# Swapping side chains on an antibody against ribosomal protein bS16

The target was small ribosomal subunit protein bS16 from the Microgenomates group.

Target sequence: MLKIKLAPHGKKGDIQYRIVVAEENSKITGRWIDHLGFYRPRTKELVVDESEVKRWISLGAQPTEKIRRLLKIH

Starting antibody Fv, numbered sequentially along each chain: VH: EVQLVESGGGLVQPGGSLRLSCAASGFNLLKYRIHWVRQAPGKGLEWVASIYKNIGKESYADSVKGRFTISADTSKNTAYLQMNSLRAEDTAVYYCARGELDEDGYDRGLAYWGQGTLVTVSS VL: DIQMTQSPSSLSASVGDRVTITCRASQSIGNYLAWYQQKPGKAPKLLIYSTSTLHSGVPSRFSGSRSGTDFTLTISSLQPEDFATYYCQQYVRRALTFGQGTKVEIK

The two are predicted to dock like this:
Amino acid sequence: MLKIKLAPHGKKGDIQYRIVVAEENSKITGRWIDHLGFYRPRTKELVVDESEVKRWISLGAQPTEKIRRLLKIH
Amino acid sequence: EVQLVESGGGLVQPGGSLRLSCAASGFNLLKYRIHWVRQAPGKGLEWVASIYKNIGKESYADSVKGRFTISADTSKNTAYLQMNSLRAEDTAVYYCARGELDEDGYDRGLAYWGQGTLVTVSS
Amino acid sequence: DIQMTQSPSSLSASVGDRVTITCRASQSIGNYLAWYQQKPGKAPKLLIYSTSTLHSGVPSRFSGSRSGTDFTLTISSLQPEDFATYYCQQYVRRALTFGQGTKVEIK
Repeated sequence: MLKIKLAPHGKKGDIQYRIVVAEENSKITGRWIDHLGFYRPRTKELVVDESEVKRWISLGAQPTEKIRRLLKIH
Repeated sequence: EVQLVESGGGLVQPGGSLRLSCAASGFNLLKYRIHWVRQAPGKGLEWVASIYKNIGKESYADSVKGRFTISADTSKNTAYLQMNSLRAEDTAVYYCARGELDEDGYDRGLAYWGQGTLVTVSS
Repeated sequence: DIQMTQSPSSLSASVGDRVTITCRASQSIGNYLAWYQQKPGKAPKLLIYSTSTLHSGVPSRFSGSRSGTDFTLTISSLQPEDFATYYCQQYVRRALTFGQGTKVEIK
């Protein structure tokens, strides 16, 4: 099952997240299938390809709860 | 040694079709995202299309959507760009390029480029 | 689409000069920016990725930096082989976009 999730990236003290499509059983830092943007909590910087998010959801990818809150989707 | 070699360029009339090839060697094309980037004479670089064959993902610039099709044949380790309904503004040198990947599988720039192949669309 | 605007469009410089090229993104791209060098009749060469990381084999006189959505390529002491056109490129999304280029010419 495909997921849309946050994958951690960055150094201690300045963590950021890639927004990725990955298999459910892949490790957080494992190989992703597609990348849709990033989120940097320190600065609240959020960049996402919303049309691709919608497309992957329509193809059956399941956003995690964190992704649903971050992108304000159900 | 990683190499990319483009072929199939030439002179074609507006409305015509042409298929470009990007023969890869020194790596498994299946495992990397392959891009086509073009450069019109005297102009800058323009991304055209990408394929990640491992997941069957293709992407296109808006300027070529519906007219160009990117594909790959893993048995020949070759990517293709089928260009239909060609226009004068499609005249360019077409490069294929391979993205470099970090340990997380995210692109980190286009480290490998072919020599380019010229496509001229003119009456 | 994310637009990448380079400045200047061209510049003239002498060997030994410090050269600075800037690139502005139309929206946040994080650190997902690359710099390329291209000489006439040749394919582009990757210089820098992730804003400031030198690609393998690139001389240390090249450096990159970021302030917000403004990115800078610096050549600390220009060499004869550095006369070329330079491009920035964002890769935060699949729809890659390049700056229009900056031509560095001999004075």

Every complex here was modeled, and every binding outcome is a prediction rather than a measurement.

## Heavy G105Y and light Q27Y

The first variant put tyrosines at heavy G105 in CDR-H3 and light Q27 in CDR-L1. Neither old residue had assignable contacts, because the starting antibody had no reliable placement on the target. The pair scored below the start, which remained the incumbent. The placement was still uncertain, leaving no contacts to explain the drop.

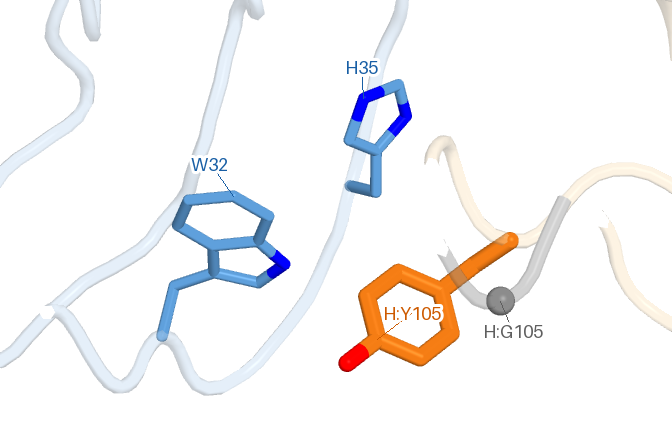
Heavy G105Y near target W32 and H35, with the old binder laid onto the new pose, the old side chain in gray, the new one in orange and target residues in blue. Throughout, dashed lines are the polar contacts of just the one model drawn; the text goes by what most predictions agree on, which may be fewer bonds.

## Heavy D102S and D104W

Two CDR-H3 aspartates, also without known partners, became serine and tryptophan. This was predicted to weaken binding. The loop lost negative charge and the antibody still found no settled position, so neither swap could be singled out.

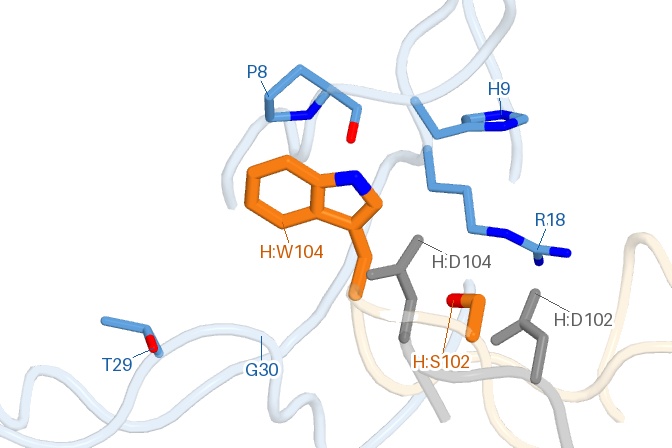
Heavy D102S and D104W with target P8, H9, R18, T29 and G30.

## Light G30S

Light G30 in CDR-L1, likewise unplaced, became serine. The variant was expected to be a weaker binder than the start. Adding a small polar side chain left the docking unresolved.

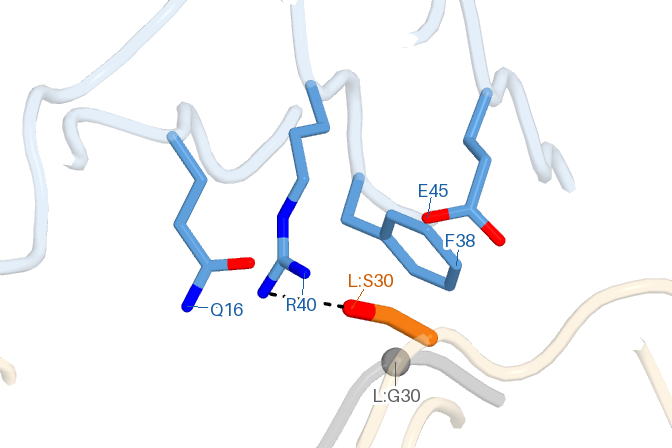
Light G30S with target Q16, F38, R40 and E45.

## Heavy K57H and light G30D

Light G30 next became aspartate, while heavy K57 in CDR-H2, which had no defined contacts either, became histidine. The variant scored above the start and became the incumbent.

The antibody now had a credible pose. Heavy H57 hydrogen-bonded to target E52 and W56 and rested against W56 and L59. Light D30 formed a salt bridge with target R40, hydrogen-bonded to Q16 and lay against F38. Anchoring both chains may have settled the complex, though this variant alone could not divide the credit.

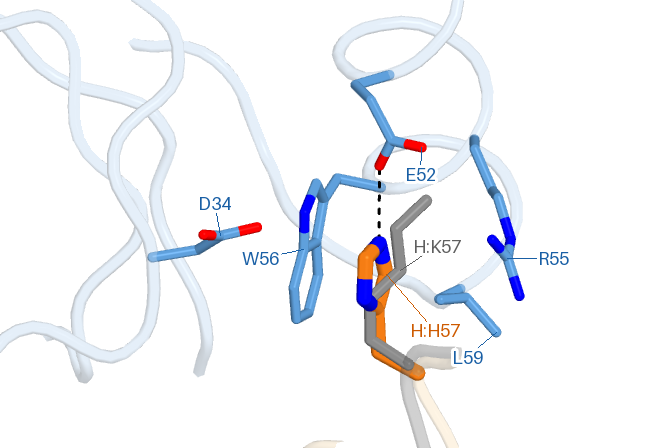
Heavy K57H with target D34, E52, R55, W56 and L59, the old binder laid onto the new pose.

## Heavy Y106F

Heavy Y106 in CDR-H3 leaned on target R18 and H35. Removing its hydroxyl to give phenylalanine was predicted to strengthen binding, and the swap was kept.

The ring now nestled among target V20, W32, D34 and H35. Heavy I55 traded target L2 for I33, heavy Y32 left target R31, and heavy H57 lost its hydrogen bond to target W56. A purely nonpolar ring probably sat more easily beside valine and tryptophan, with no hydroxyl to satisfy.

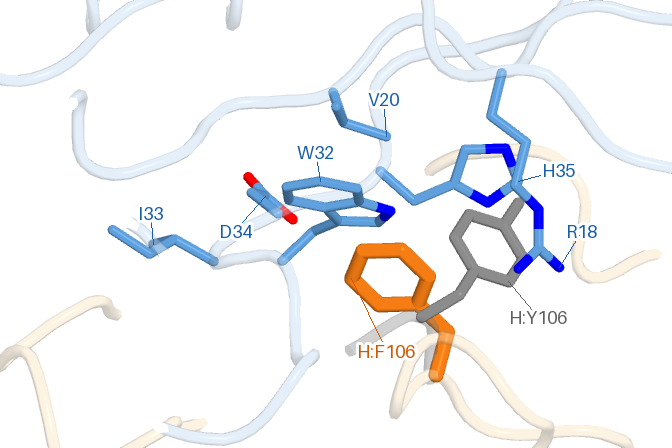
Heavy Y106F with target R18, V20, W32, I33, D34 and H35.

## Heavy N54Y

Heavy N54 in CDR-H2 made no lasting contact with the target. With tyrosine there, the antibody was expected to be a stronger binder, and it took over as incumbent.

Heavy Y54 hydrogen-bonded to target E23 and lay against both E23 and I33, while neighboring heavy I55 regained target L2. The longer side chain apparently bridged a gap, offering a ring to the isoleucine and a polar tip to the glutamate.

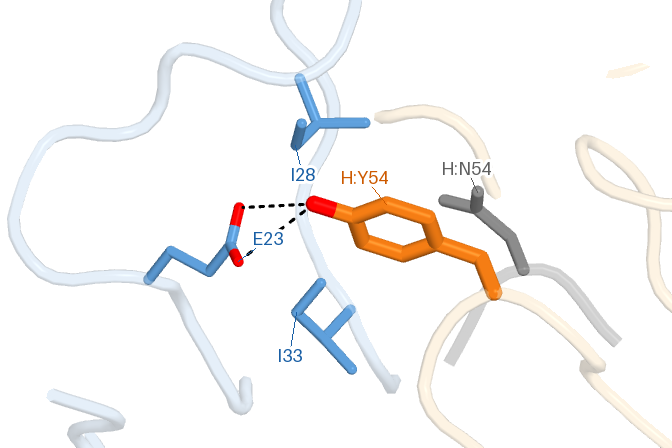
Heavy N54Y with target E23, I28 and I33.

## Light D30S

Serine replaced light D30, the partner of target Q16, F38 and R40. The variant scored far below the incumbent, and the model could no longer place the antibody reliably. Serine can hydrogen-bond but cannot form a salt bridge. Since neither glycine nor serine had supported a settled pose, the carboxylate facing target R40 looked like an anchor.

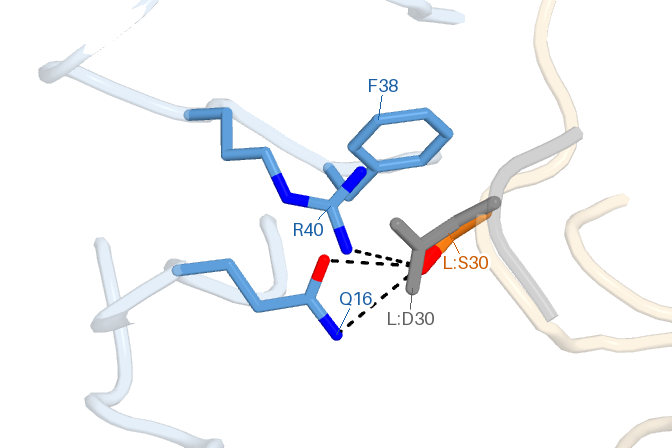
Light D30S with target Q16, F38 and R40.

## Light R94K

Light R94 in CDR-L3 formed salt bridges with target D34 and E52. Changing it to lysine preserved the charge but was predicted to weaken binding.

Lysine kept the bridge to target D34 and hydrogen-bonded to the H35 backbone, but merely rested against E52. The heavy chain's contacts shifted too, with losses at target I33 and E23 and new packing at D34 and E52. Arginine's broad guanidinium group probably spanned the two acids better than a single amino group could.

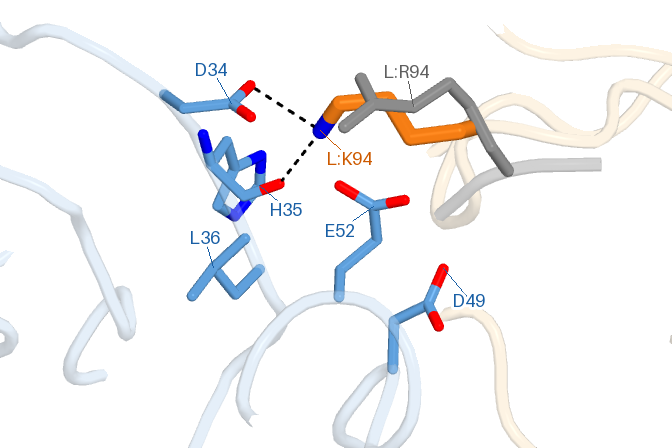
Light R94K with target D34, H35, L36, D49 and E52.

## Heavy L101I

Heavy L101 in CDR-H3, which only grazed target R31, became its isomer isoleucine. The result was expected to be a much weaker binder, and the pose became uncertain. So faint a contact did not explain the loss. Branching closer to the backbone may have disturbed the loop's shape.

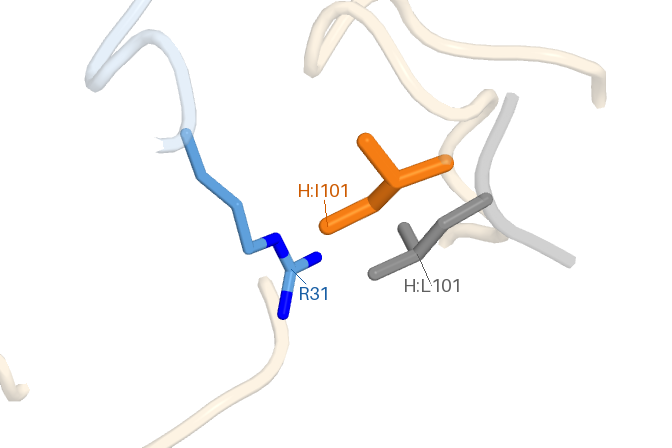
Heavy L101I beside target R31.

## Heavy L101I and light S28N

The same isoleucine was paired with asparagine at light S28, a CDR-L1 residue that hydrogen-bonded to target E45. This variant fell far below the incumbent in score and also lacked a dependable pose. Heavy L101I had done as much alone, so little could be learned about the asparagine.

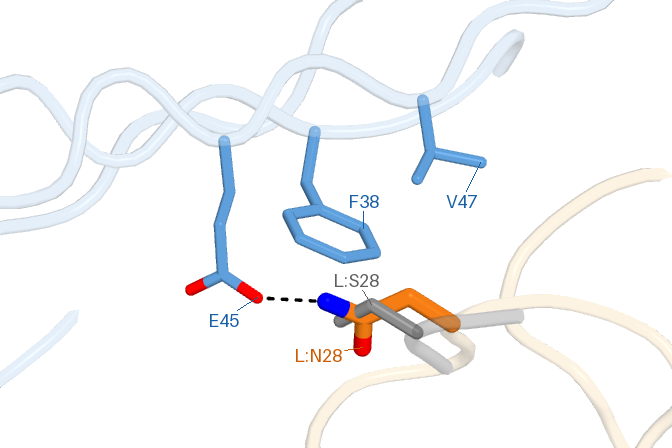
Light S28N with target F38, E45 and V47.

## Heavy G105R

Heavy G105 brushed target R31. Putting arginine there was predicted to weaken binding sharply.

The new side chain reached target G30, but heavy K31 lost its backbone hydrogen bond to target R31, and heavy Y54 came away from target E23. A bulky residue beside this target loop may have pushed the neighboring CDRs out of position.

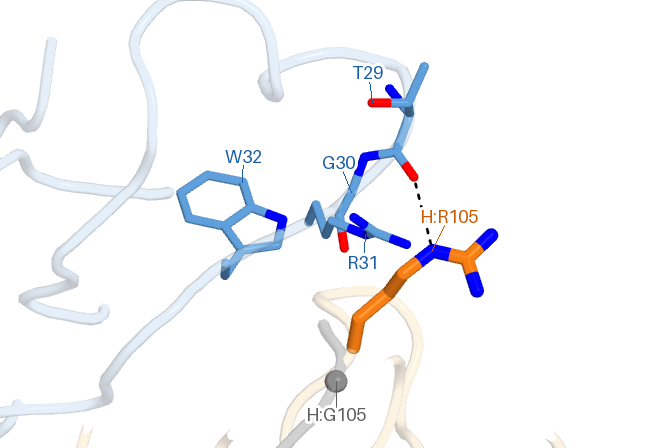
Heavy G105R with target T29, G30, R31 and W32.

## Heavy H57K

In the incumbent, heavy H57 hydrogen-bonded to target E52 and R55 and lay against W56, all on one helix. Restoring the original lysine gave a variant that scored far lower.

Lysine made a salt bridge with target E52, but its positive charge sat close to R55 and it lacked the packing against W56. Heavy Y52 also lost target I33, and heavy Y54 lost target E23. Histidine, a mostly neutral ring that can donate and accept hydrogen bonds, seemed better matched to this mixed surface.

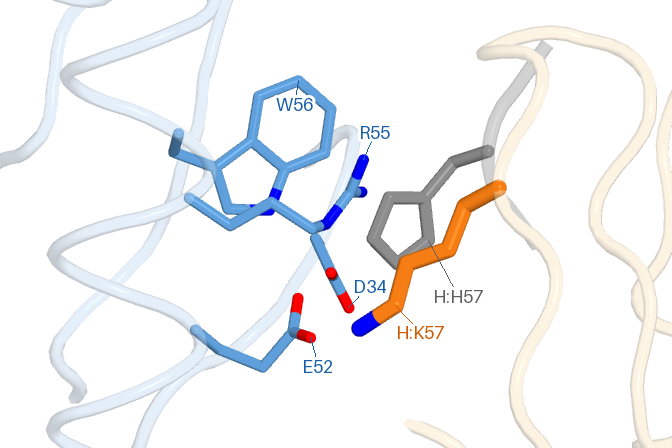
Heavy H57K with target D34, E52, R55 and W56.

## Light R93I

Light R93 in CDR-L3 hydrogen-bonded to the backbone of target V48 and rested on D49. The isoleucine variant was expected to be a stronger binder and became the incumbent.

Isoleucine kept the contact with target D49 and gave up the hydrogen bond, so the contacts did not explain the gain. A compact side chain may have been less costly to hold still than a flexible arginine.

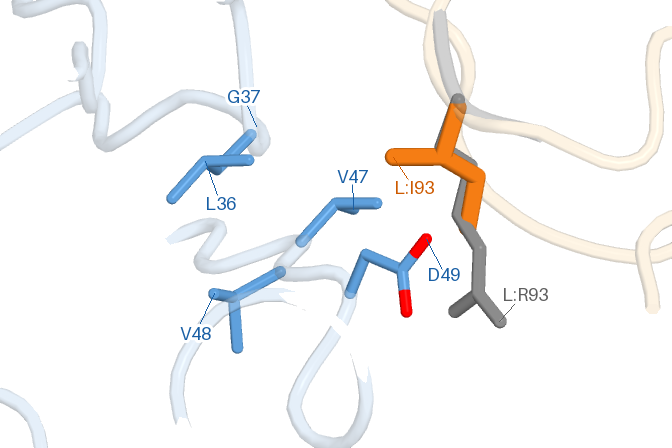
Light R93I with target L36, G37, V47, V48 and D49.

## Heavy D104S

Heavy D104 in CDR-H3 formed a salt bridge with target R18, lay against W32 and shared a backbone-to-backbone hydrogen bond with it. A swap to serine was predicted to weaken binding greatly.

Of those contacts, only the packing survived. Heavy E103 also lost its hydrogen bond to target H9, and light Y32 its packing against target Q16. The aspartate probably pinned the loop to target R18, holding its neighbors in place as well.

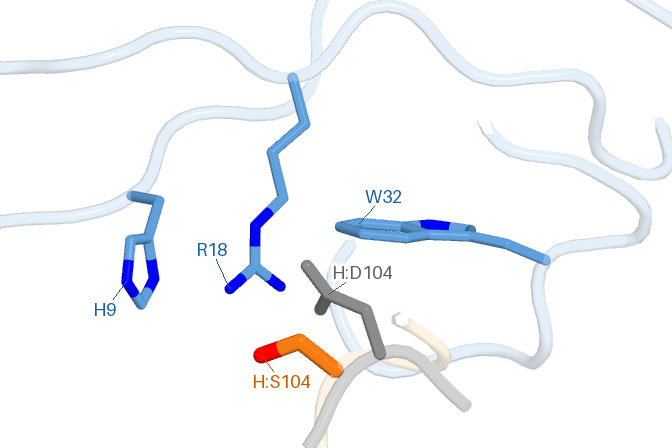
Heavy D104S with target H9, R18 and W32.

## Heavy L101D and G105Q

Heavy L101 and G105, both in glancing contact with target R31, became aspartate and glutamine. Together they scored well below the incumbent.

The aspartate found no steady partner, and the glutamine only skimmed target W32. Heavy D102, E103 and D104 lost bonds to target R18, H9 and W32 respectively. Heavy E58 gained a salt bridge with target R55, while light R66 came near the like-charged target R40. Either swap could have distorted CDR-H3.

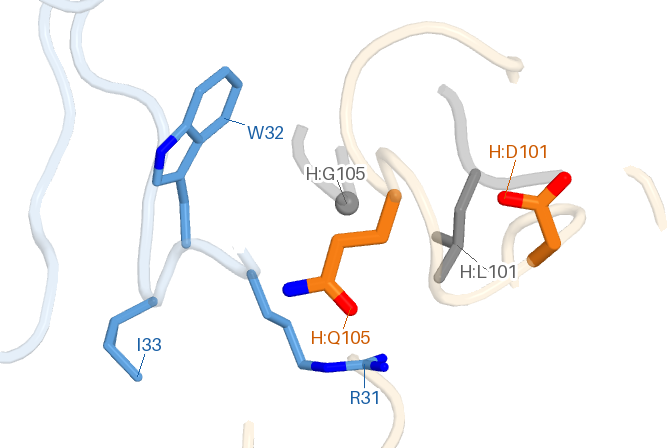
Heavy G105Q and L101D with target R31, W32 and I33.

## Heavy R33H

Heavy R33 in CDR-H1 formed a salt bridge with target D34 and hydrogen-bonded to the I33 backbone. With histidine in its place, the antibody was expected to be a weaker binder. The ring made only marginal contact with those residues, likely lacking both arginine's reach and its dependable charge.

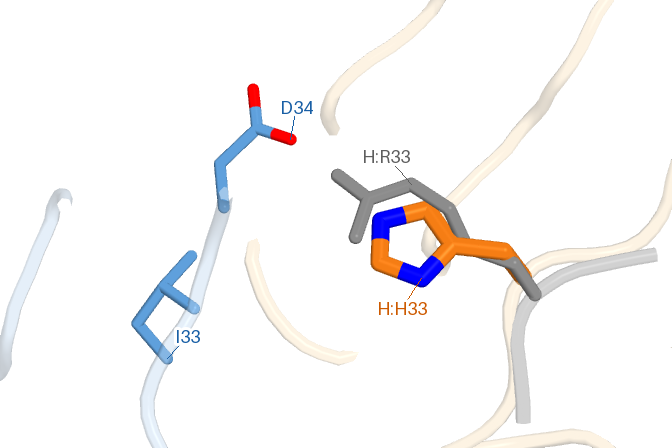
Heavy R33H with target I33 and D34.

## Heavy F106Y

Heavy F106 sat among target R18, V20, W32, D34 and H35. Returning it to tyrosine was predicted to weaken binding substantially.

The ring shifted to target H9 and R18, heavy E103 lost target H9, and heavy D104 lost target W32. New bonds from heavy Y52 to target R31 and heavy E58 to target R55 did not compensate. As in the earlier comparison, the hydroxyl appeared to keep the ring out of the site lined by target V20 and W32.

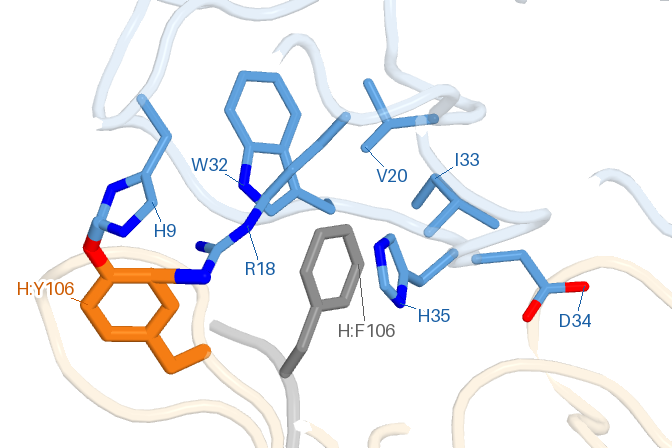
Heavy F106Y with target H9, R18, V20, W32, I33, D34 and H35.

## The resulting antibody

The best design carried heavy N54Y, K57H and Y106F with light G30D and R93I. It scored far above the start and had a confidently modeled interface.

Final sequence: VH: EVQLVESGGGLVQPGGSLRLSCAASGFNLLKYRIHWVRQAPGKGLEWVASIYKYIGHESYADSVKGRFTISADTSKNTAYLQMNSLRAEDTAVYYCARGELDEDGFDRGLAYWGQGTLVTVSS VL: DIQMTQSPSSLSASVGDRVTITCRASQSIDNYLAWYQQKPGKAPKLLIYSTSTLHSGVPSRFSGSRSGTDFTLTISSLQPEDFATYYCQQYVIRALTFGQGTKVEIK

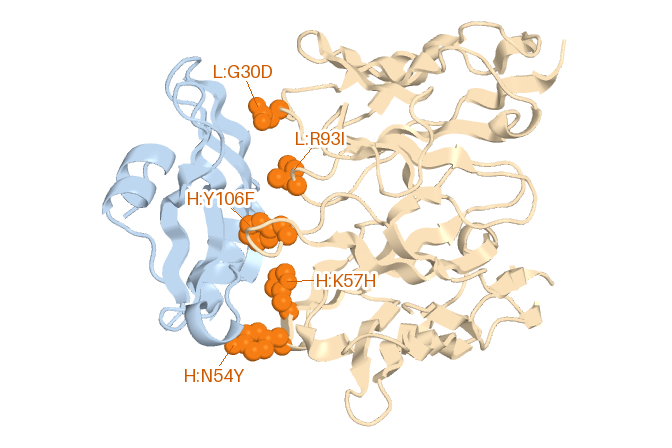
The whole final complex, with the target in pale blue, the binder in pale orange and side chains that differ from the start as orange spheres.

## What bS16 wants from a binder

The predictions favored acids facing the target's exposed arginines: aspartate at light 30 for target R40, and at heavy 104 for target R18, which heavy D102 also engaged. Across from the target's acids they favored arginine, at heavy 33 for target D34 and at light 94 for target D34 and E52.

Each favored ring matched its surroundings. Phenylalanine at heavy 106 suited the patch around target V20 and W32, tyrosine at heavy 54 reached target E23 and I33, and histidine at heavy 57 fitted the helix bearing target E52, R55 and W56. Isoleucine was preferred to arginine at light 93, for less clear reasons.

The models argued against serine in place of the anchoring aspartates, shorter substitutes for the bridging arginines, lysine beside target R55 and a hydroxyl on heavy 106. They also favored leaving heavy L101 and G105 alone. Both made little contact with the target, yet every variant that changed either scored lower, perhaps because they shaped the loop carrying so much of the interface.